The target is a DUF3253 domain-containing protein from Nitrospira: MVFPAIIVRVHHALEQLGTDCSMEELVTLCPELTWNQVFLAIDYLSRNGQIHVTLDGDRTYRVQAHHADTFSASSAVPAPL

The starting antibody Fv, numbered sequentially along each chain: VH: QVQLQESGPGLVKPSETLSLTCTVSGFGDGFVTDHWVRQAPGKGLEWLGVIASSGFYFYNTPFTSRLTISVDTSKNQFSLKLSSVTAADTAVYYCARFNATYFDHWGQGTLVTVSS VL: EIVLTQSPDFQSVTPKEKVTITCRASQSIGTYVHWYQQKPDQSPKLLIKHYDQLASGIPSRFSGSGSGTDFTLTINSLEAEDAATYYCQQVLAFFPTFGQGTKLEIK

In silico complex, binder last:
Amino acid sequence: MVFPAIIVRVHHALEQLGTDCSMEELVTLCPELTWNQVFLAIDYLSRNGQIHVTLDGDRTYRVQAHHADTFSASSAVPAPL
Amino acid sequence: QVQLQESGPGLVKPSETLSLTCTVSGFGDGFVTDHWVRQAPGKGLEWLGVIASSGFYFYNTPFTSRLTISVDTSKNQFSLKLSSVTAADTAVYYCARFNATYFDHWGQGTLVTVSS
Amino acid sequence: EIVLTQSPDFQSVTPKEKVTITCRASQSIGTYVHWYQQKPDQSPKLLIKHYDQLASGIPSRFSGSGSGTDFTLTINSLEAEDAATYYCQQVLAFFPTFGQGTKLEIK
């Protein structure tokens, strides 16, 4: 499966779920994908504003499909660099 | 021809921070991630964590409080910091590149000894 | 976490013999098993990808098989250069994990 198809597949799984989930949960929703493929898709979707990512107190990401006009005004999402 | 090379101090005192850098040369860009894996003397391979070029990371559970992985894309480097080290952290540390399927490139490894 | 248990931990073998190493996963991992060979003082080298596919440049005496939770690495006619430690790895769920390793020595 090529990278664009992986992104679409992961985004679709999050839209179908409708709530937030952990990386571990998301991997189980995409049984044909490896966790590394899911990880890269989440990285891409987050950078393009298509999902919402939060970081729990134990440095664990939770992800959710982006709602229209959603913003993270107070989010401390660990930004690259 | 992607090549990875670890660098950093080979001796670290207990309770201090272990710090390593991996320099990546020869770009095979694309769907890849960069990882740290270690191997204690006479023991098996232990995965530590991963970082994407954007800085997005994931750490192995036992290390979440002590481990920091960072990337500097301007220098083609990513780094490892492991705080509060003990003798149990003595190991050969490898950086490795994962091509979305398997680790296809490994550094040569660097031994870090934690000793007074 | 998916635990991979290899068997045996160690084996002393004679050249030209057939060697079988097993890897058992704590839960189903489909076909997402890789095998690495590591010689003393060297980094690991990919040997088998996707449970049964030889990596580039790997001799045909190596083969992989298995399904679900049980996977096997076979060396059909052992050569002296095959003395090494062999690791299975899963890459399906959570983060990648390695088996504890199987060390082969030549008699």

Nothing here is measured; all structures and effects on binding are computed predictions.

What happens when a variant of the starting design changes heavy Val32 to Leu and heavy Tyr57 to Lys?

Prediction: It ranks worse, so the start remains the parent sequence. Leu32 grazes target Leu40 as valine does, while Lys57 loses tyrosine's faint contacts with target Leu55 and Arg59. Either edit could be responsible.

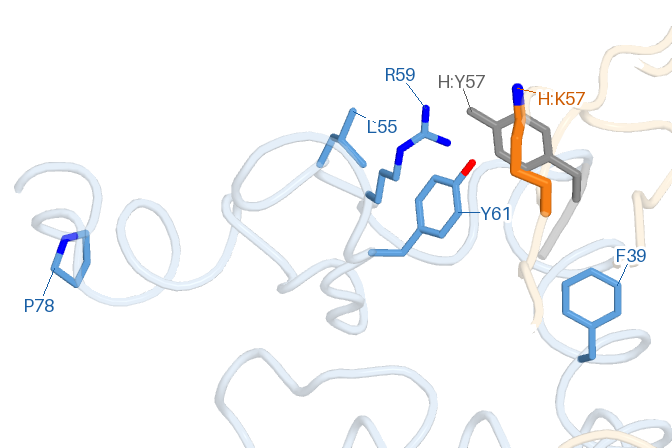
Heavy Tyr57 to Lys near target Phe39, Leu55, Arg59 and Tyr61, with the old side chain gray, the new one orange and target residues blue. In every panel, a dashed line is a polar contact in that particular model; the discussion ignores those that don't recur across predictions.

How do heavy Ser53 to Glu and heavy Phe56 to Ile fare?

Prediction: Predicted binding is improved, and both edits enter the parent sequence. Ile56 stays against target Phe39 and Tyr61, trading Ile42 and Asp43 for Val53. Unlike serine, Glu53 brushes target Asp43 and Arg47, and the arginine's positive charge may suit it. Heavy Ser54 gains a backbone hydrogen bond to target Asp43.

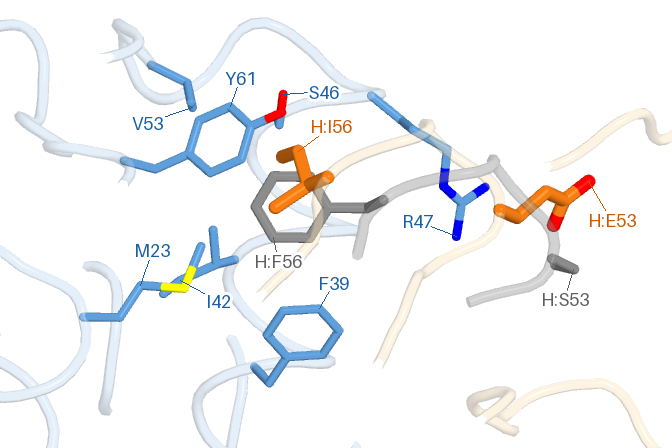
Heavy Phe56 to Ile and Ser53 to Glu, with target Phe39, Ile42, Arg47, Val53 and Tyr61.

What follows from heavy Glu53 to Trp with heavy Gly55 to Ile?

Prediction: Predicted affinity falls sharply, and neither edit is kept. Position 53 still only skims target Asp43 and Arg47, and position 55 target Tyr61. These contacts do not explain the drop, though the CDR-H2 loop may need glycine's flexibility.

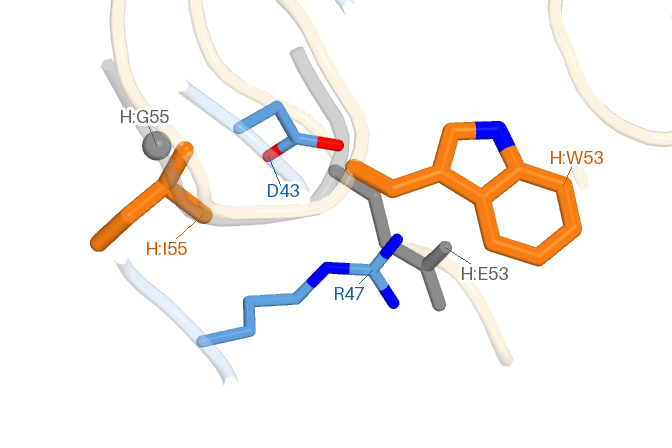
Heavy Glu53 to Trp and Gly55 to Ile, with target Asp43 and Arg47.

What does heavy Ile51 to Trp do alone?

Prediction: The variant ranks far worse and is dropped. A marginal contact with target Phe39 disappears, and heavy Tyr57 stops resting against target Tyr61, although neighbours gain contacts. The bulky ring may distort the loop.

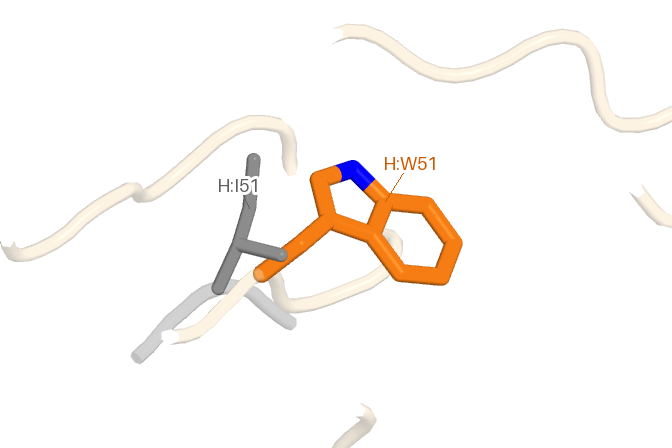
Heavy Ile51 to Trp, with no target residue close enough to draw.

What is the effect of heavy Val32 to His?

Prediction: The edit is predicted to improve binding and is kept. Histidine, like valine, only grazes target Leu40, but the pose shifts. Heavy Tyr57 gains a backbone hydrogen bond to target Tyr61, while heavy Thr64 and Leu67, in the framework, lose theirs to target Arg59. The benefit is probably indirect.

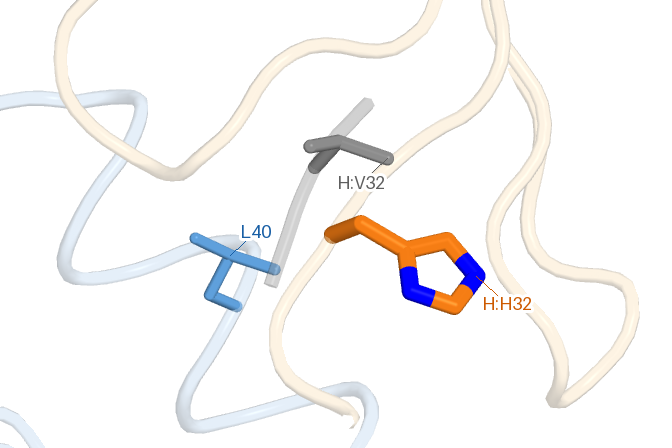
Heavy Val32 to His beside target Leu40.

How does heavy Tyr57 to Pro combine with light Phe94 to Asn?

Prediction: Predicted binding is greatly reduced, so the parent sequence stands. Pro57 touches target Tyr61 without the backbone hydrogen bond, plausibly because proline has no amide hydrogen. Light Asn94 loses most of phenylalanine's contact with target Trp35. Both losses may matter.

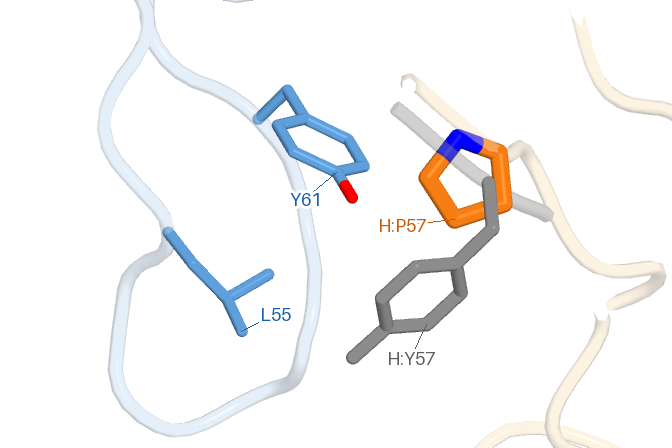
Heavy Tyr57 to Pro, with target Leu55 and Tyr61.

What about heavy Gly30 to Leu with heavy Val50 to Leu?

Prediction: The pair ranks worse and is set aside. Position 30 still brushes target Arg47, and position 50 still lies against target Phe39. However, heavy Glu53 and Ser54 lose contacts with target Asp43, suggesting that the added bulk nudges their loop.

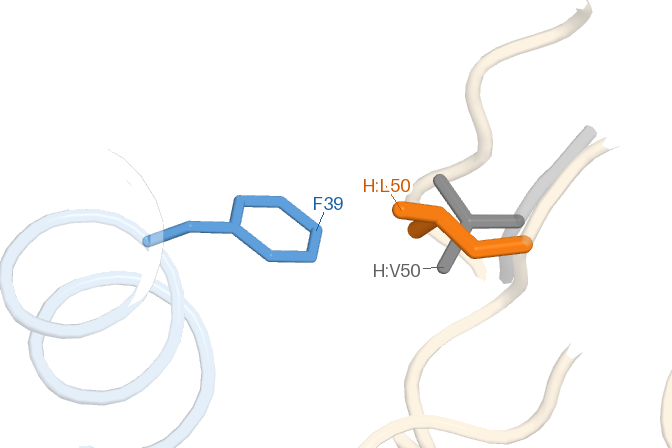
Heavy Val50 to Leu beside target Phe39.

How do heavy Thr33 to Ile and heavy Phe58 to Val compare with the parent sequence?

Prediction: They are predicted to impair binding and are discarded. Ile33 keeps threonine's contacts with target Phe39 and Leu40. The smaller Val58 retains target Trp35 and Phe39 but no longer reaches Met23 or Tyr61, a possible source of the loss.

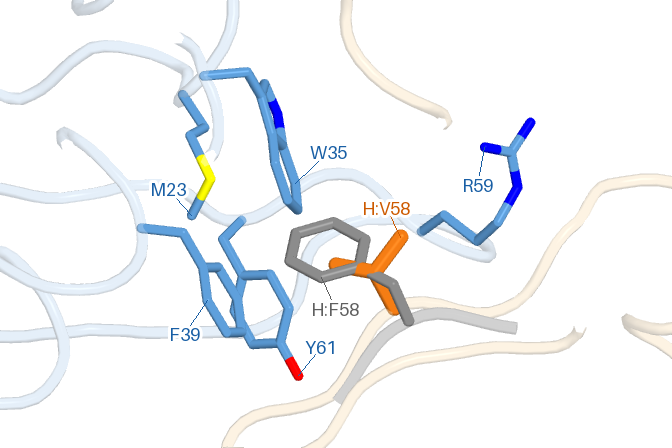
Heavy Phe58 to Val, with target Met23, Trp35, Phe39 and Tyr61.

What if the edits are heavy Thr33 to Ser and heavy Phe58 to Arg?

Prediction: Predicted affinity rises, and both are carried forward. Arg58 gives up target Met23, Phe39 and Tyr61 but keeps Trp35 and forms a salt bridge with Glu24. Ser33 retains target Phe39 and loses Leu40. The charge pair may repay the lost packing, though neither edit is tested alone.

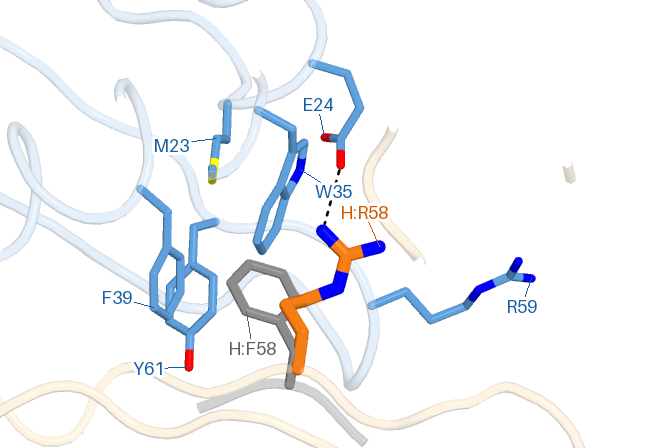
Heavy Phe58 to Arg, with target Met23, Glu24, Trp35, Phe39 and Tyr61.

What comes of heavy Ala52 to Phe?

Prediction: Predicted binding is reduced, so alanine stays. The ring adds target Leu40 to alanine's contacts with Phe39 and Asp43, but heavy Ser33 and Val50 both lose target Phe39. In this setting it appears to crowd its neighbours.

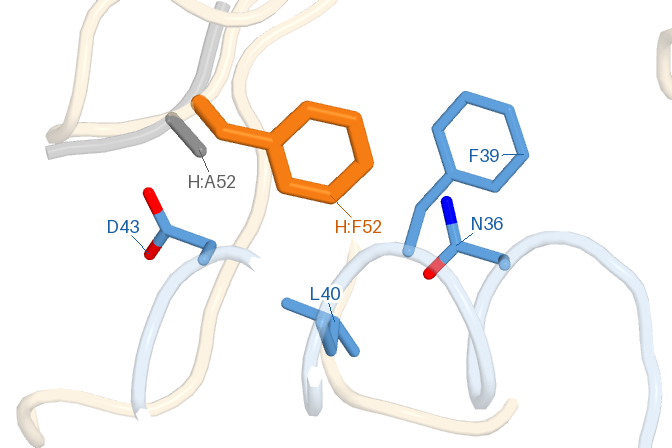
Heavy Ala52 to Phe, with target Asn36, Phe39, Leu40 and Asp43.

How does a variant with heavy Asp29 to His and light Leu92 to Asn rank?

Prediction: Predicted binding is essentially unchanged, and the parent sequence is retained. Neither residue at heavy 29 steadily contacts the target. Light 92 keeps its backbone-to-backbone hydrogen bond with target Trp35, which may explain why this side-chain swap is tolerated.

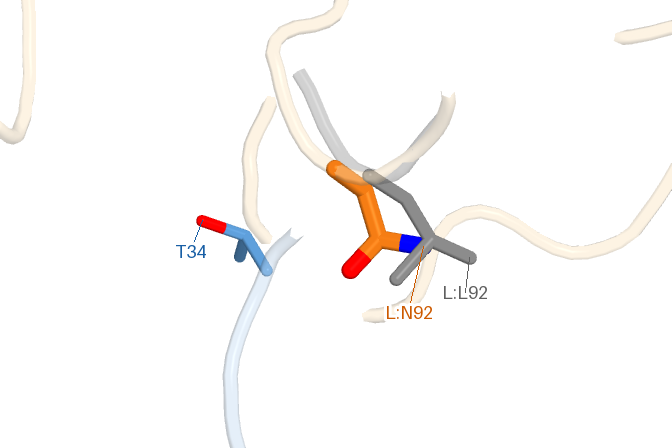
Light Leu92 to Asn beside target Thr34.

What results from heavy Ala52 to Trp with light Tyr32 to Met?

Prediction: This variant ranks far worse and is not kept. Trp52 reaches target Leu40, but heavy Ser33 and Val50 again lose target Phe39, and Val50 also loses target Trp35. Light Met32 only skims target Thr34, where tyrosine sits closely. Crowding and lost aromatic packing may both contribute.

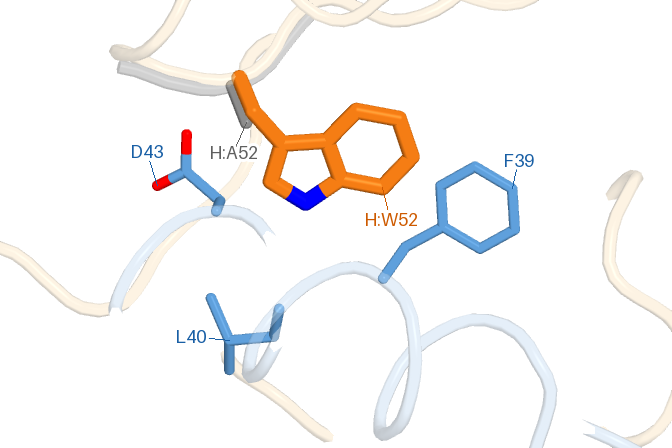
Heavy Ala52 to Trp, with target Phe39, Leu40 and Asp43.

What do heavy Thr101 to Asp and light Pro96 to Leu do together?

Prediction: The variant ranks better and becomes the parent sequence. Heavy 101 makes no steady target contact, and light 96 grazes target Asn36, both before and after. Elsewhere, heavy Phe31 gains target Ala41, and heavy Ser33 moves from target Phe39 to Leu40. The contacts offer no clear explanation.

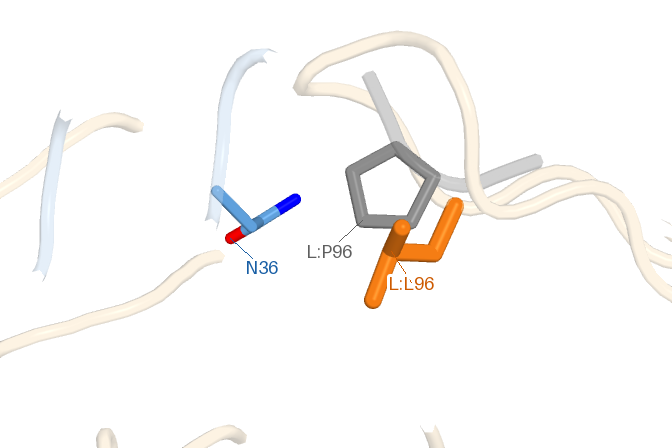
Light Pro96 to Leu beside target Asn36.

How does heavy Ala52 to Phe fare on this parent sequence?

Prediction: It ranks about the same and is not adopted. The ring again adds target Leu40. Heavy Phe31 loses target Ile6, Ile7 and Leu40, perhaps offset by new hydrogen bonds from heavy Ser33 to target Asn36 and light Ala93 to target Trp35. An edit's cost can thus depend on the surrounding sequence.

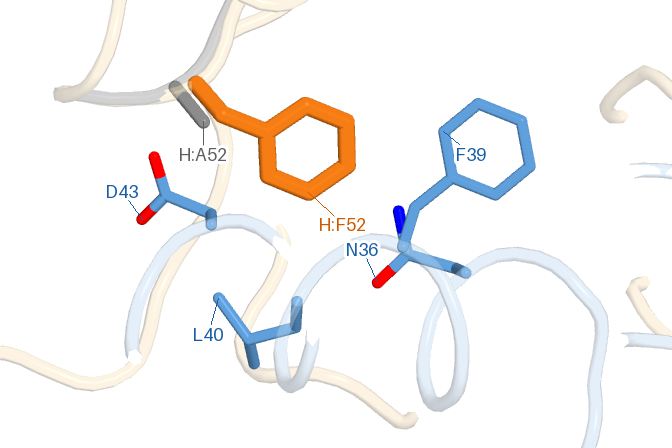
Heavy Ala52 to Phe among target Asn36, Phe39, Leu40 and Asp43.

What happens with heavy His35 to Ser and heavy Glu53 to Tyr?

Prediction: Predicted affinity falls, and both edits are dropped. In the parent sequence, Glu53 now forms a salt bridge with target Arg47; neutral tyrosine keeps the packing but cannot pair charges. Heavy Ser35 loses histidine's faint contact with target Asn36, and light Leu92 loses its bond to target Trp35. The missing salt bridge is one plausible cause.

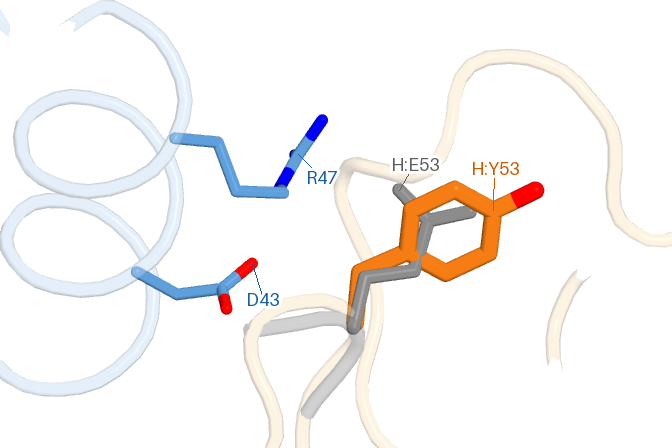
Heavy Glu53 to Tyr, with target Asp43 and Arg47.

What is the effect of heavy Gly30 to Tyr with light Leu92 to Phe?

Prediction: The pair is predicted to impair binding and is left out. Tyr30 preserves glycine's backbone hydrogen bond to target Arg47. Light Phe92 loses the backbone bond with target Trp35, perhaps because its ring fits less easily than leucine or asparagine.

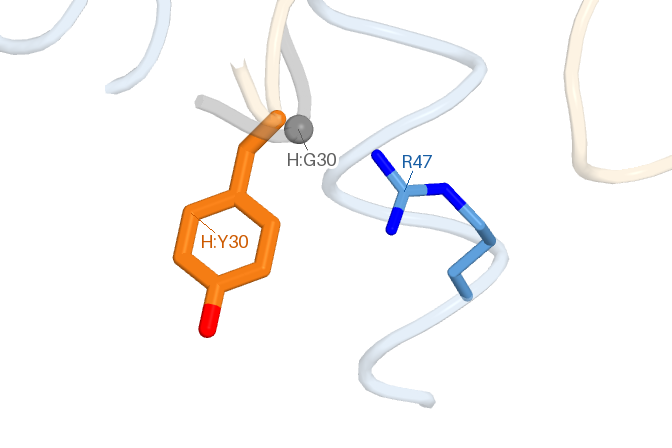
Heavy Gly30 to Tyr beside target Arg47.

How do heavy Ser54 to Asp and heavy Asn99 to Tyr fare?

Prediction: Predicted binding is greatly reduced, and the parent sequence stands. Asp54 gains a hydrogen bond to target Ser46, but replaces serine's side-chain bond to target Asp43 with a close approach of negative charges. Tyr99 loses a faint contact with target Leu40, and the pose shifts. Repulsion is a likely contributor.

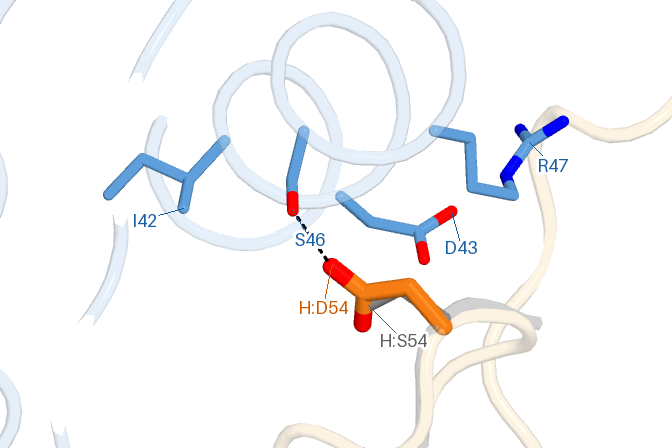
Heavy Ser54 to Asp, with target Ile42, Asp43, Ser46 and Arg47.

The best design ranks far better than the start, with a confidently predicted interface. It carries heavy His32, Ser33, Glu53, Ile56, Arg58 and Asp101, plus light Leu96: VH: QVQLQESGPGLVKPSETLSLTCTVSGFGDGFHSDHWVRQAPGKGLEWLGVIAESGIYRYNTPFTSRLTISVDTSKNQFSLKLSSVTAADTAVYYCARFNADYFDHWGQGTLVTVSS VL: EIVLTQSPDFQSVTPKEKVTITCRASQSIGTYVHWYQQKPDQSPKLLIKHYDQLASGIPSRFSGSGSGTDFTLTINSLEAEDAATYYCQQVLAFFLTFGQGTKLEIK

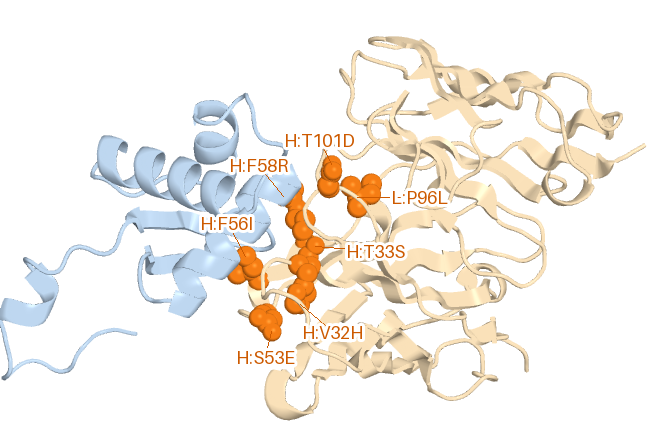
The final complex, with the target pale blue, the binder pale orange and side chains that differ from the start as orange spheres.

Against this target, the predictions favor hydrophobic packing flanked by complementary charges. Aromatic heavy Phe31 covers a helical patch including target Phe3, Ile6, Ile7, Leu40 and Tyr44. Compact, nonpolar heavy Val50, Ala52 and Ile56 surround target Phe39. The rings of light Tyr32, light Phe94 and heavy Phe98 meet target Thr34, Trp35 and Asn36, respectively.

For polar contacts, they favor an acid at heavy 53 facing target Arg47, a base at heavy 58 facing target Glu24, and a small hydrogen-bond donor at heavy 54 facing target Asp43. They also favor keeping the backbone bonds of heavy 57 and light 92, and retaining heavy His32 and the heavy Asp101 and light Leu96 pair despite their scant contacts.

Most of these preferences are inferred from paired edits. With that caveat, the predictions argue against an acid at heavy 54, proline at heavy 57 and added bulk at heavy 51 or 55, while large rings at heavy 52 are neutral at best.